# A nanobody against a DUF6894 domain-containing protein

The surface that the nanobody covered on this DUF6894 domain-containing protein from Alphaproteobacteria had three parts: a long loop rich in acidic residues, a helical face mixing charged and hydrophobic side chains, and a small stretch of strand.

Target sequence: MPRYFFTVQGDPEPDREGNEIPDLALAKCEAVKMAGHLICDAASTFWDTQQFTMSVTNEAGLTLFTLEFLGLEAPSIMNWPGSTR

Starting nanobody: QVQLVESGGGLVQTGGSLRLSCAASGRTKYVYAVGWFRQAPGKEREFVSSIDLYDNETFYANSVKGRFTISRDNAKNTVYLQMNSLKAEDTAVYYCAADKISYTSGSNEDYYRYWGQGTQVTVSS

Predicted structure:
């Protein structure tokens, strides 16, 4: 069964153990669920970096796909209280 | 990475109830599948129940459906197994297991990366 490794940008500990998942479609589904939960758990601090990046690799180290979530503020609010700029 | 500690086992009479706890520590932000397994003396370890922490979907072995309930503490790293209407056949060491993907929240123990040391449940008549 193929093994997949899930690495979050900014996490100092890479995924060294991986998970056996039957196919790529299921691996992509699990990656989306994992990313959604991690972003939700960090919702109060997400805007510090305005991005979340997860890369998924196989046992050979080949990158299979990457997930990116970006937060972008409109220029019109740059000077408002709570703006990240 | 993740440590699991079971508690709540003990001796109980047939028809009684126990609640097991599985407390997780360490790198728990990546734990989203938790399962309970049990092993009676001289038998292979078998699936009891699991929970997908992404959406709180629960699964049960047929032998425990309607009697056991798996649940989680909302803000804590703790999963519970409420065991009601206990039978002699429920006597076993109960293990908590965990992993980071919800696909493994089914009955296959080979997909759970982290395991606790187990807690003894004994059901006497």
């Amino acid at each position: 069964m193929p093994r997949y490794f899930f690495t979050v940008q900014g996490d100092p500990e890479p995924d060294r153990e991986g998970n056996e998942i039957p196919d790529l479609a299921l691996a992509k589904c699990e990656a989306v669920k994992m990313a959604g939960h991690l972003i939700c758990d960090a919702a109060s601090t997400f805007w510090d970096t305005q991005q979340f990046t997860m890369s998924v690799t196989n046992e050979a180290g080949l990158t299979l796909f990457t997930l990116e979530f970006l937060g972008l503020e409109a220029p019109s609010i740059m000077n408002w209280p709570g703006s990240t700029r | 990475q993740v440590q699991l500690v079971e508690s709540g086992g003990g001796l109980v009479q047939t028809g009684g109830s126990l609640r097991l706890s599985c407390a997780a520590s360490g790198r728990t932000k990546y734990v989203y599948a938790v399962g309970w397994f049990r092993q009676a003396p001289g038998k292979e370890r078998e699936f009891v129940s699991s929970i997908d922490l992404y959406d709180n979907e629960t699964f049960y072995a047929n032998s425990v459906k309607g009697r056991f309930t798996i649940s989680r503490d909302n803000a804590k790293n703790t999963v519970y197994l409420q065991m009601n209407s206990l039978k002699a056949e429920d006597t076993a060491v109960y293990y908590c297991a965990a992993d980071k993907i919800s696909y493994t929240s089914g009955s296959n123990e080979d997909y759970y990366r982290y395991w606790g040391q187990g807690t003894q449940v004994t059901v006497s008549s």

Residues are numbered sequentially along each chain, without an antibody numbering scheme. Nothing here was measured: the structures were computed, and every effect on binding reflects a prediction model's assessment of the interface.

In the starting model, the binder's CDR1 lay against target D11, E13, V8 and L38, and its CDR2 rested on target K33, M34 and H37. CDR3 stretched from the target's loop to E30. Each trial was made on, and compared with, the best design up to that point, called the baseline.

## 1. Position 29

Changing K to Y at position 29, in CDR1, was predicted to weaken binding. The lysine had formed a salt bridge with target D11, which a neutral tyrosine cannot reproduce. The variant could not be placed on the target with confidence, so the lost charge pair was only a likely explanation. The starting design remained the baseline.

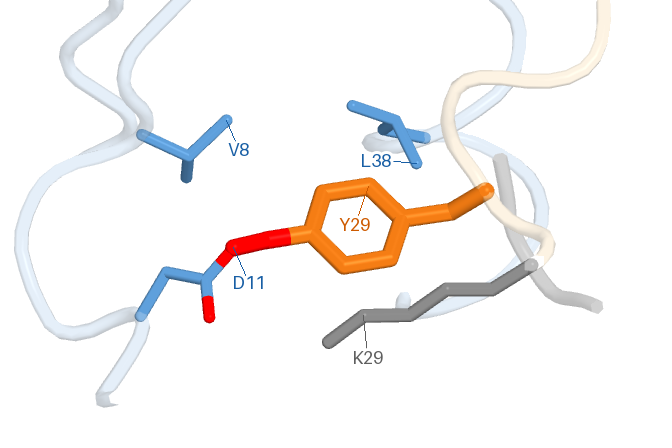
K to Y at position 29 near target V8, D11 and L38, with the old side chain in gray, the new one in orange and target residues in blue. Each close-up shows one of several predicted models, with close polar atoms joined by dashes; some don't hold up in repeat predictions, and the text doesn't count them.

## 2. Position 99

Changing D to I at position 99, in CDR3, brought a large predicted gain. The aspartate had hydrogen-bonded to target N19, whereas isoleucine made no lasting contact. Next door, binder K100 acquired a hydrogen bond to the backbone of target G18, while binder Y103 stopped packing against target E30. Removing a negative charge beside the acidic loop may have helped, as may a resettling of CDR3. This design became the baseline.

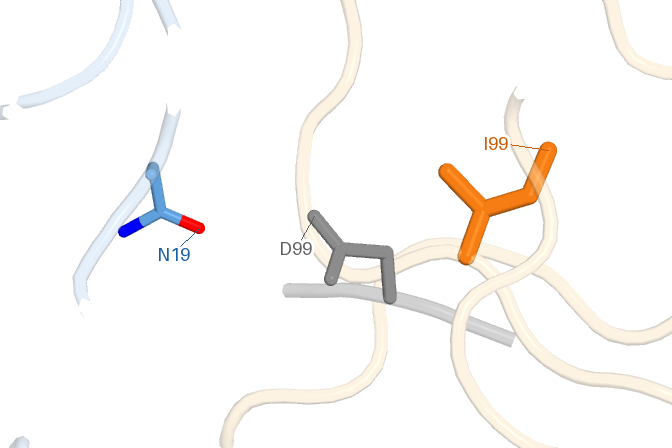
D to I at position 99, with target N19.

## 3. Position 101

With I to V at position 101, in CDR3, predicted affinity was essentially unchanged. Both side chains lay against target N19 and E30, suggesting that isoleucine's extra carbon contributed little. The baseline kept isoleucine.

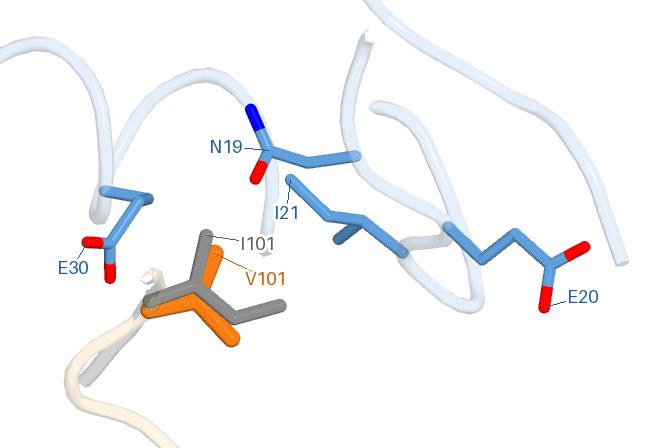
I to V at position 101, among target N19, E20, I21 and E30.

## 4. Positions 26 and 114

Together, G to P at position 26 and Y to W at position 114 were predicted to destabilize the complex greatly. In CDR1, the glycine had only grazed target E13; in CDR3, the tyrosine had both packed against and hydrogen-bonded to target E17. Proline restricts the backbone, and tryptophan is bulkier and lacks the hydroxyl. With no reliable model of the complex, neither could be singled out, and both were dropped.

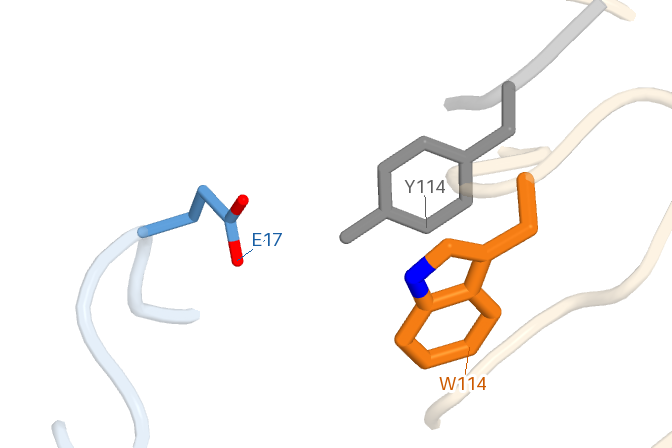
Y to W at position 114, with target E17.

## 5. Position 29

A large predicted loss followed K to T at position 29. The baseline lysine paired with target D11 and lay along L38, but threonine merely brushed target H37 and L38. Binder K100 also lost its bond to the target G18 backbone. Taken with the tyrosine result, this suggested that the site called for a long, positively charged side chain, and lysine stayed.

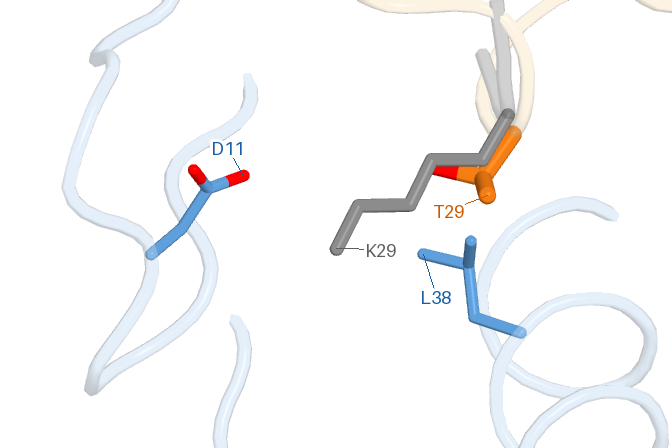
K to T at position 29, with target D11 and L38.

## 6. Positions 102 and 103

The CDR3 pair S to A at position 102 and Y to E at position 103 was predicted to diminish binding sharply. Alanine preserved the backbone hydrogen bond to target E30 and packed against K33, but lost serine's side-chain bond to E30. The tyrosine had rested on target I21 and P22 and bonded to the E20 backbone; glutamate held none of these contacts and added negative charge near an acidic surface. Binder R27 gained a backbone bond to target E13. Either substitution could have driven the result, and neither was kept.

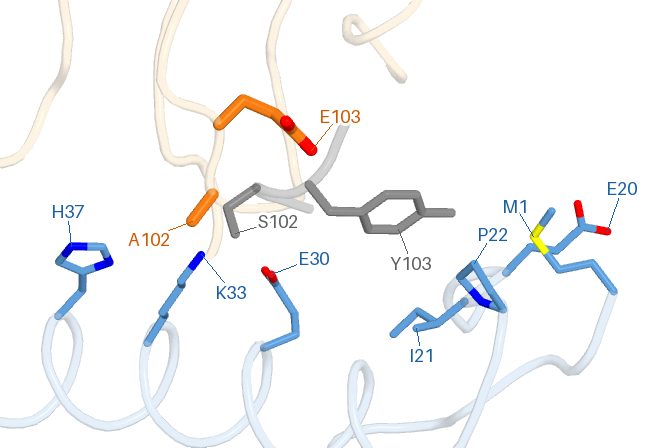
S to A at position 102 and Y to E at position 103, with target residues including E20, I21, P22, E30 and K33.

## 7. Position 114

Predicted affinity decreased with Y to R at position 114. Arginine replaced the tyrosine's packing and hydrogen bond with a salt bridge to the same target residue, E17. Binder R113 gained a salt bridge to target E20, and binder R27 a backbone bond to E13. However, Q1 in the binder's framework lost its hold on target P14 and R16. The added charge pairs apparently did not make up for the lost contacts, so the baseline stood.

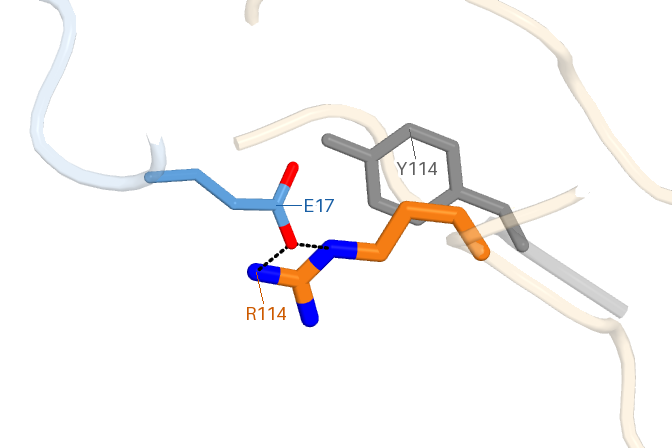
Y to R at position 114, with target E17.

## 8. Positions 101 and 113

Combining I to L at position 101 with R to D at position 113 was predicted to boost binding. Leucine retained the packing against target N19 and E30 and also reached the hydrophobic I21. The arginine, in CDR3, had made only glancing contact with target E17 in the baseline, and aspartate had no persistent partner. A better fit for leucine was a plausible cause, but neither substitution was tested alone. Both entered the baseline.

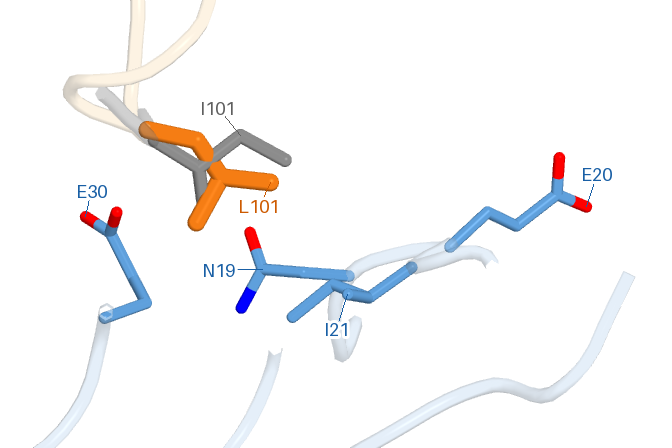
I to L at position 101, among target N19, E20, I21 and E30.

## 9. Positions 27 and 54

R to F at position 27, made with Y to F at position 54, was predicted to weaken binding greatly. The CDR1 arginine had bonded to the backbones of target F6 and E13 and packed along E13, P14 and D15. The CDR2 tyrosine had rested on target M34 and H37. Both substitutions removed hydrogen-bonding groups, but the resulting placement was too uncertain to show what mattered. The baseline was retained.

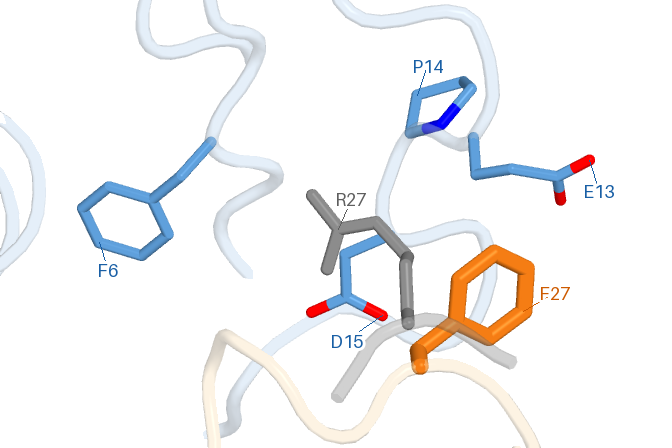
R to F at position 27, with target F6, E13, P14 and D15.

## 10. Positions 54 and 101

Predicted affinity fell steeply when Y to F at position 54 was paired with L to Y at position 101. F54 kept target H37 but lost M34, which binder Y32 now contacted through packing and a hydrogen bond. Y101 touched only target N19, giving up leucine's contacts with I21 and E30. The ring may have been too large for that spot, though packing thinned at both positions. Neither change was carried forward.

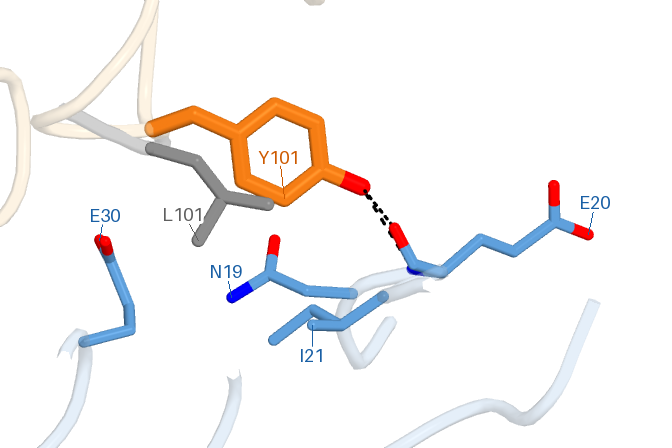
L to Y at position 101, among target N19, E20, I21 and E30.

## 11. Position 53

L to E at position 53, in CDR2, gave a predicted loss. Old and new side chains alike only skimmed target H37, so the contacts did not explain the difference. Leucine remained.

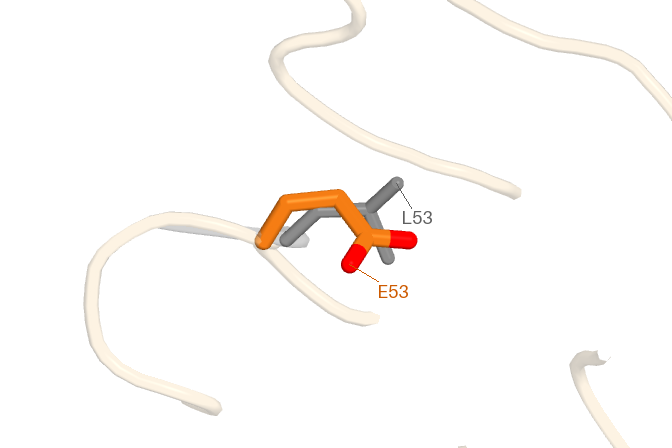
L to E at position 53, with no target residue near enough to draw.

## 12. Position 104

Changing T to L at position 104, in CDR3, was predicted to stabilize the complex. Neither residue made sustained contact with the target, but the neighboring binder Y103 began to pack against target L26. The benefit may therefore have been indirect, with leucine helping to position the aromatic ring. This design became the baseline.

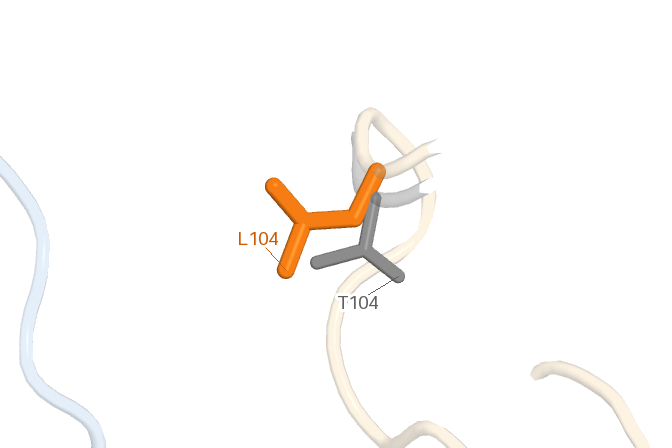
T to L at position 104, with no target residue close enough to show.

## 13. Position 26

G to D at position 26 was predicted to diminish binding. The glycine's faint contact with target E13 disappeared, and although binder R27 gained a salt bridge to target D11, binder Q1 lost contacts with target R16 and E17. Glycine's small size or flexibility may have let CDR1 and the N-terminus settle against the acidic loop. The baseline did not change.

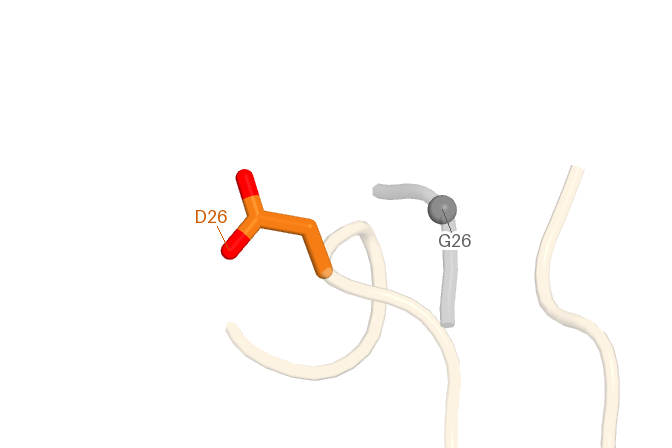
G to D at position 26, with the old binder overlaid on the new pose and no target residue in drawing range.

## 14. Position 101

Changing L to F at position 101 decreased predicted affinity. Phenylalanine kept leucine's three partners and added target F6 and M34, while binder S102 and Y103 gained contacts with target K33, P22 and E30. Farther away, binder Q1 lost bonds to the target P14 and E17 backbones, and binder R27 lost its salt bridge to D15. Accommodating the ring may have shifted the nanobody, trading distant contacts for local ones. Leucine was kept.

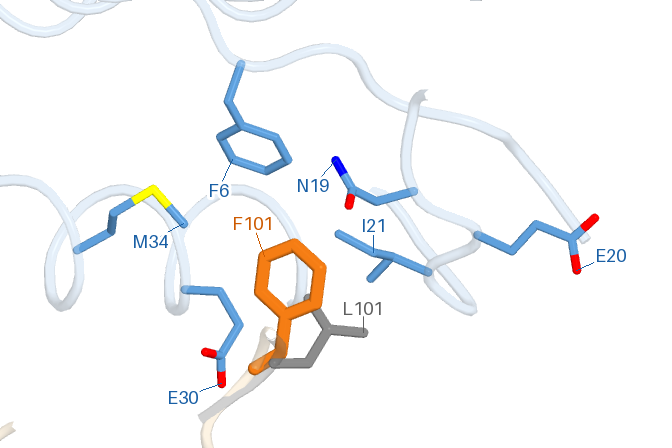
L to F at position 101, among target F6, N19, E20, I21, E30 and M34.

## 15. Position 102

S to T at position 102 produced a predicted loss. Threonine preserved both hydrogen bonds to target E30 and added packing against E30 and K33. Yet binder R27 lost its bond to the target F6 backbone, its packing on P14 and its salt bridge to D15. Even one extra methyl group may have nudged CDR1 out of place, and the baseline kept serine.

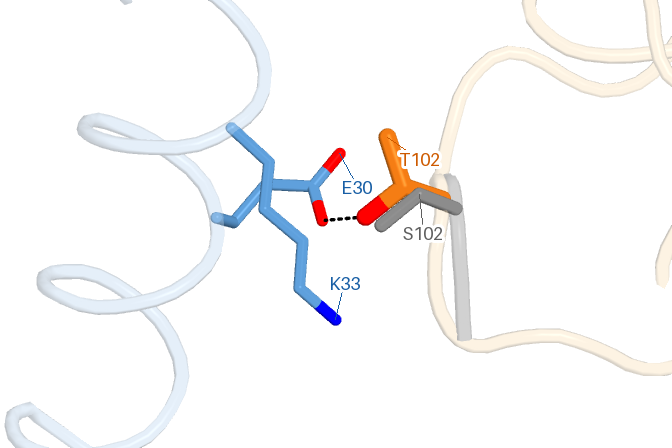
S to T at position 102, with target E30 and K33.

## 16. Position 54

On its own, Y to F at position 54 was predicted to destabilize the complex. Tyrosine had covered target K33, M34 and H37, but phenylalanine reached only H37, and binder Y32 again took up M34. The hydroxyl seemed to help seat the ring, although no hydrogen bond from it to the target was seen. This substitution could thus have contributed to the larger losses in trials 9 and 10. It was discarded.

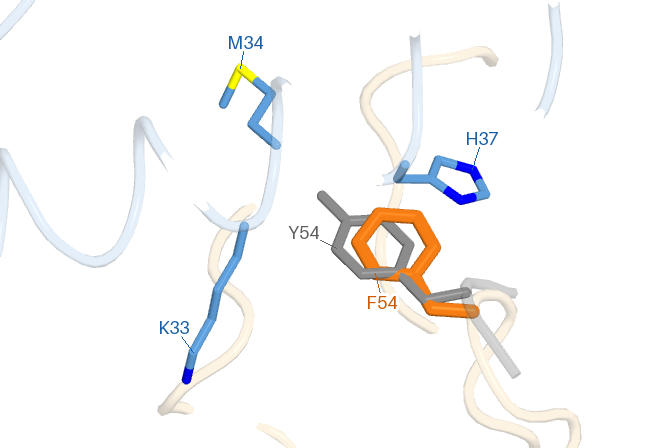
Y to F at position 54, with target K33, M34 and H37.

## 17. Positions 26 and 27

G to P at position 26 together with R to D at position 27 led to a large predicted loss. Neither new residue held on to the target. The arginine's network with target F6, E13, P14 and D15 vanished, and binder Q1 lost contacts with target P14 and R16. Reversing the charge beside an acidic loop was a likely cause, but proline's share could not be separated. The baseline stood.

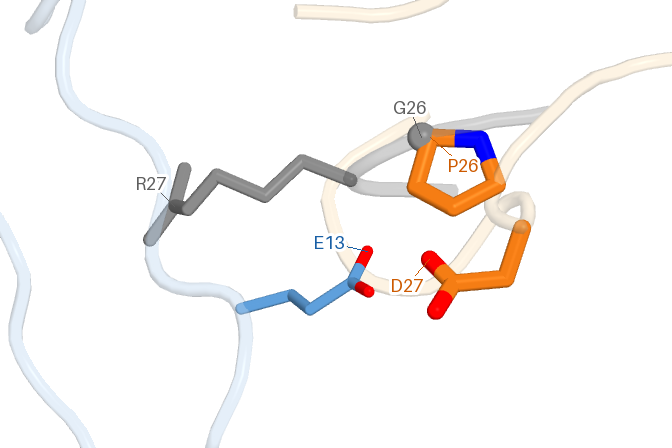
R to D at position 27 and G to P at position 26 near target E13, with the old binder overlaid on the new pose.

## The best design and what the target wants

The design from trial 12 was the best overall, with a confidently modelled interface and a large predicted gain over the start. It carried D to I at position 99, I to L at position 101, T to L at position 104 and R to D at position 113.

Final nanobody: QVQLVESGGGLVQTGGSLRLSCAASGRTKYVYAVGWFRQAPGKEREFVSSIDLYDNETFYANSVKGRFTISRDNAKNTVYLQMNSLKAEDTAVYYCAAIKLSYLSGSNEDYYDYWGQGTQVTVSS

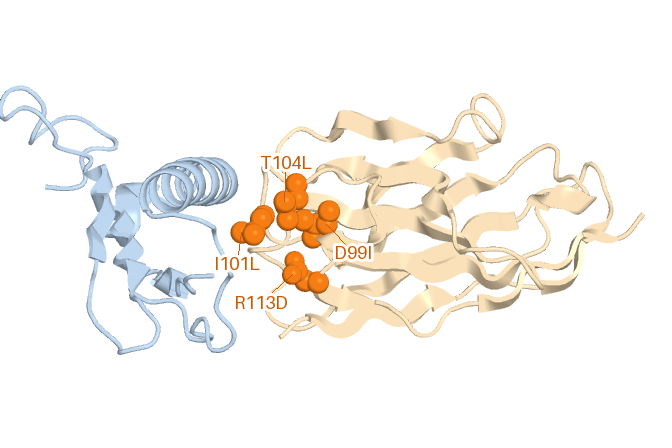
The final complex, with the target in pale blue, the binder in pale orange and side chains that differ from the start as orange spheres.

Along the target's acidic loop, the predictions favored long, positive side chains at particular binder positions: R27 against target D15 and the nearby backbone, and K29 against D11. Binder Y114 fared better on target E17 than arginine did, so positive charge alone was not enough. Binder Q1, Y30 and K100 also carried this part of the interface, though none was varied.

Toward the helical face, the predictions favored tyrosine at binder position 54 over target K33, M34 and H37, a small hydrogen-bonding serine at 102 against E30, and a branched aliphatic residue at 101 between N19, I21 and E30. Binder Y103 added packing on target L26 and E30. Hydrophobic residues at binder positions 99 and 104 helped without steady contacts of their own.

The predictions argued against aromatic rings at binder position 101, replacing G26, and losing the charge of K29 or, less directly, R27. New acidic residues at 26, 27, 53 and 103 all appeared in designs with predicted losses, although D113 was part of a gain. Above all, the predictions favored keeping both ends of the interface seated, since extra contacts in CDR3 did not pay when binder Q1 or R27 lost its grip on the target's loop.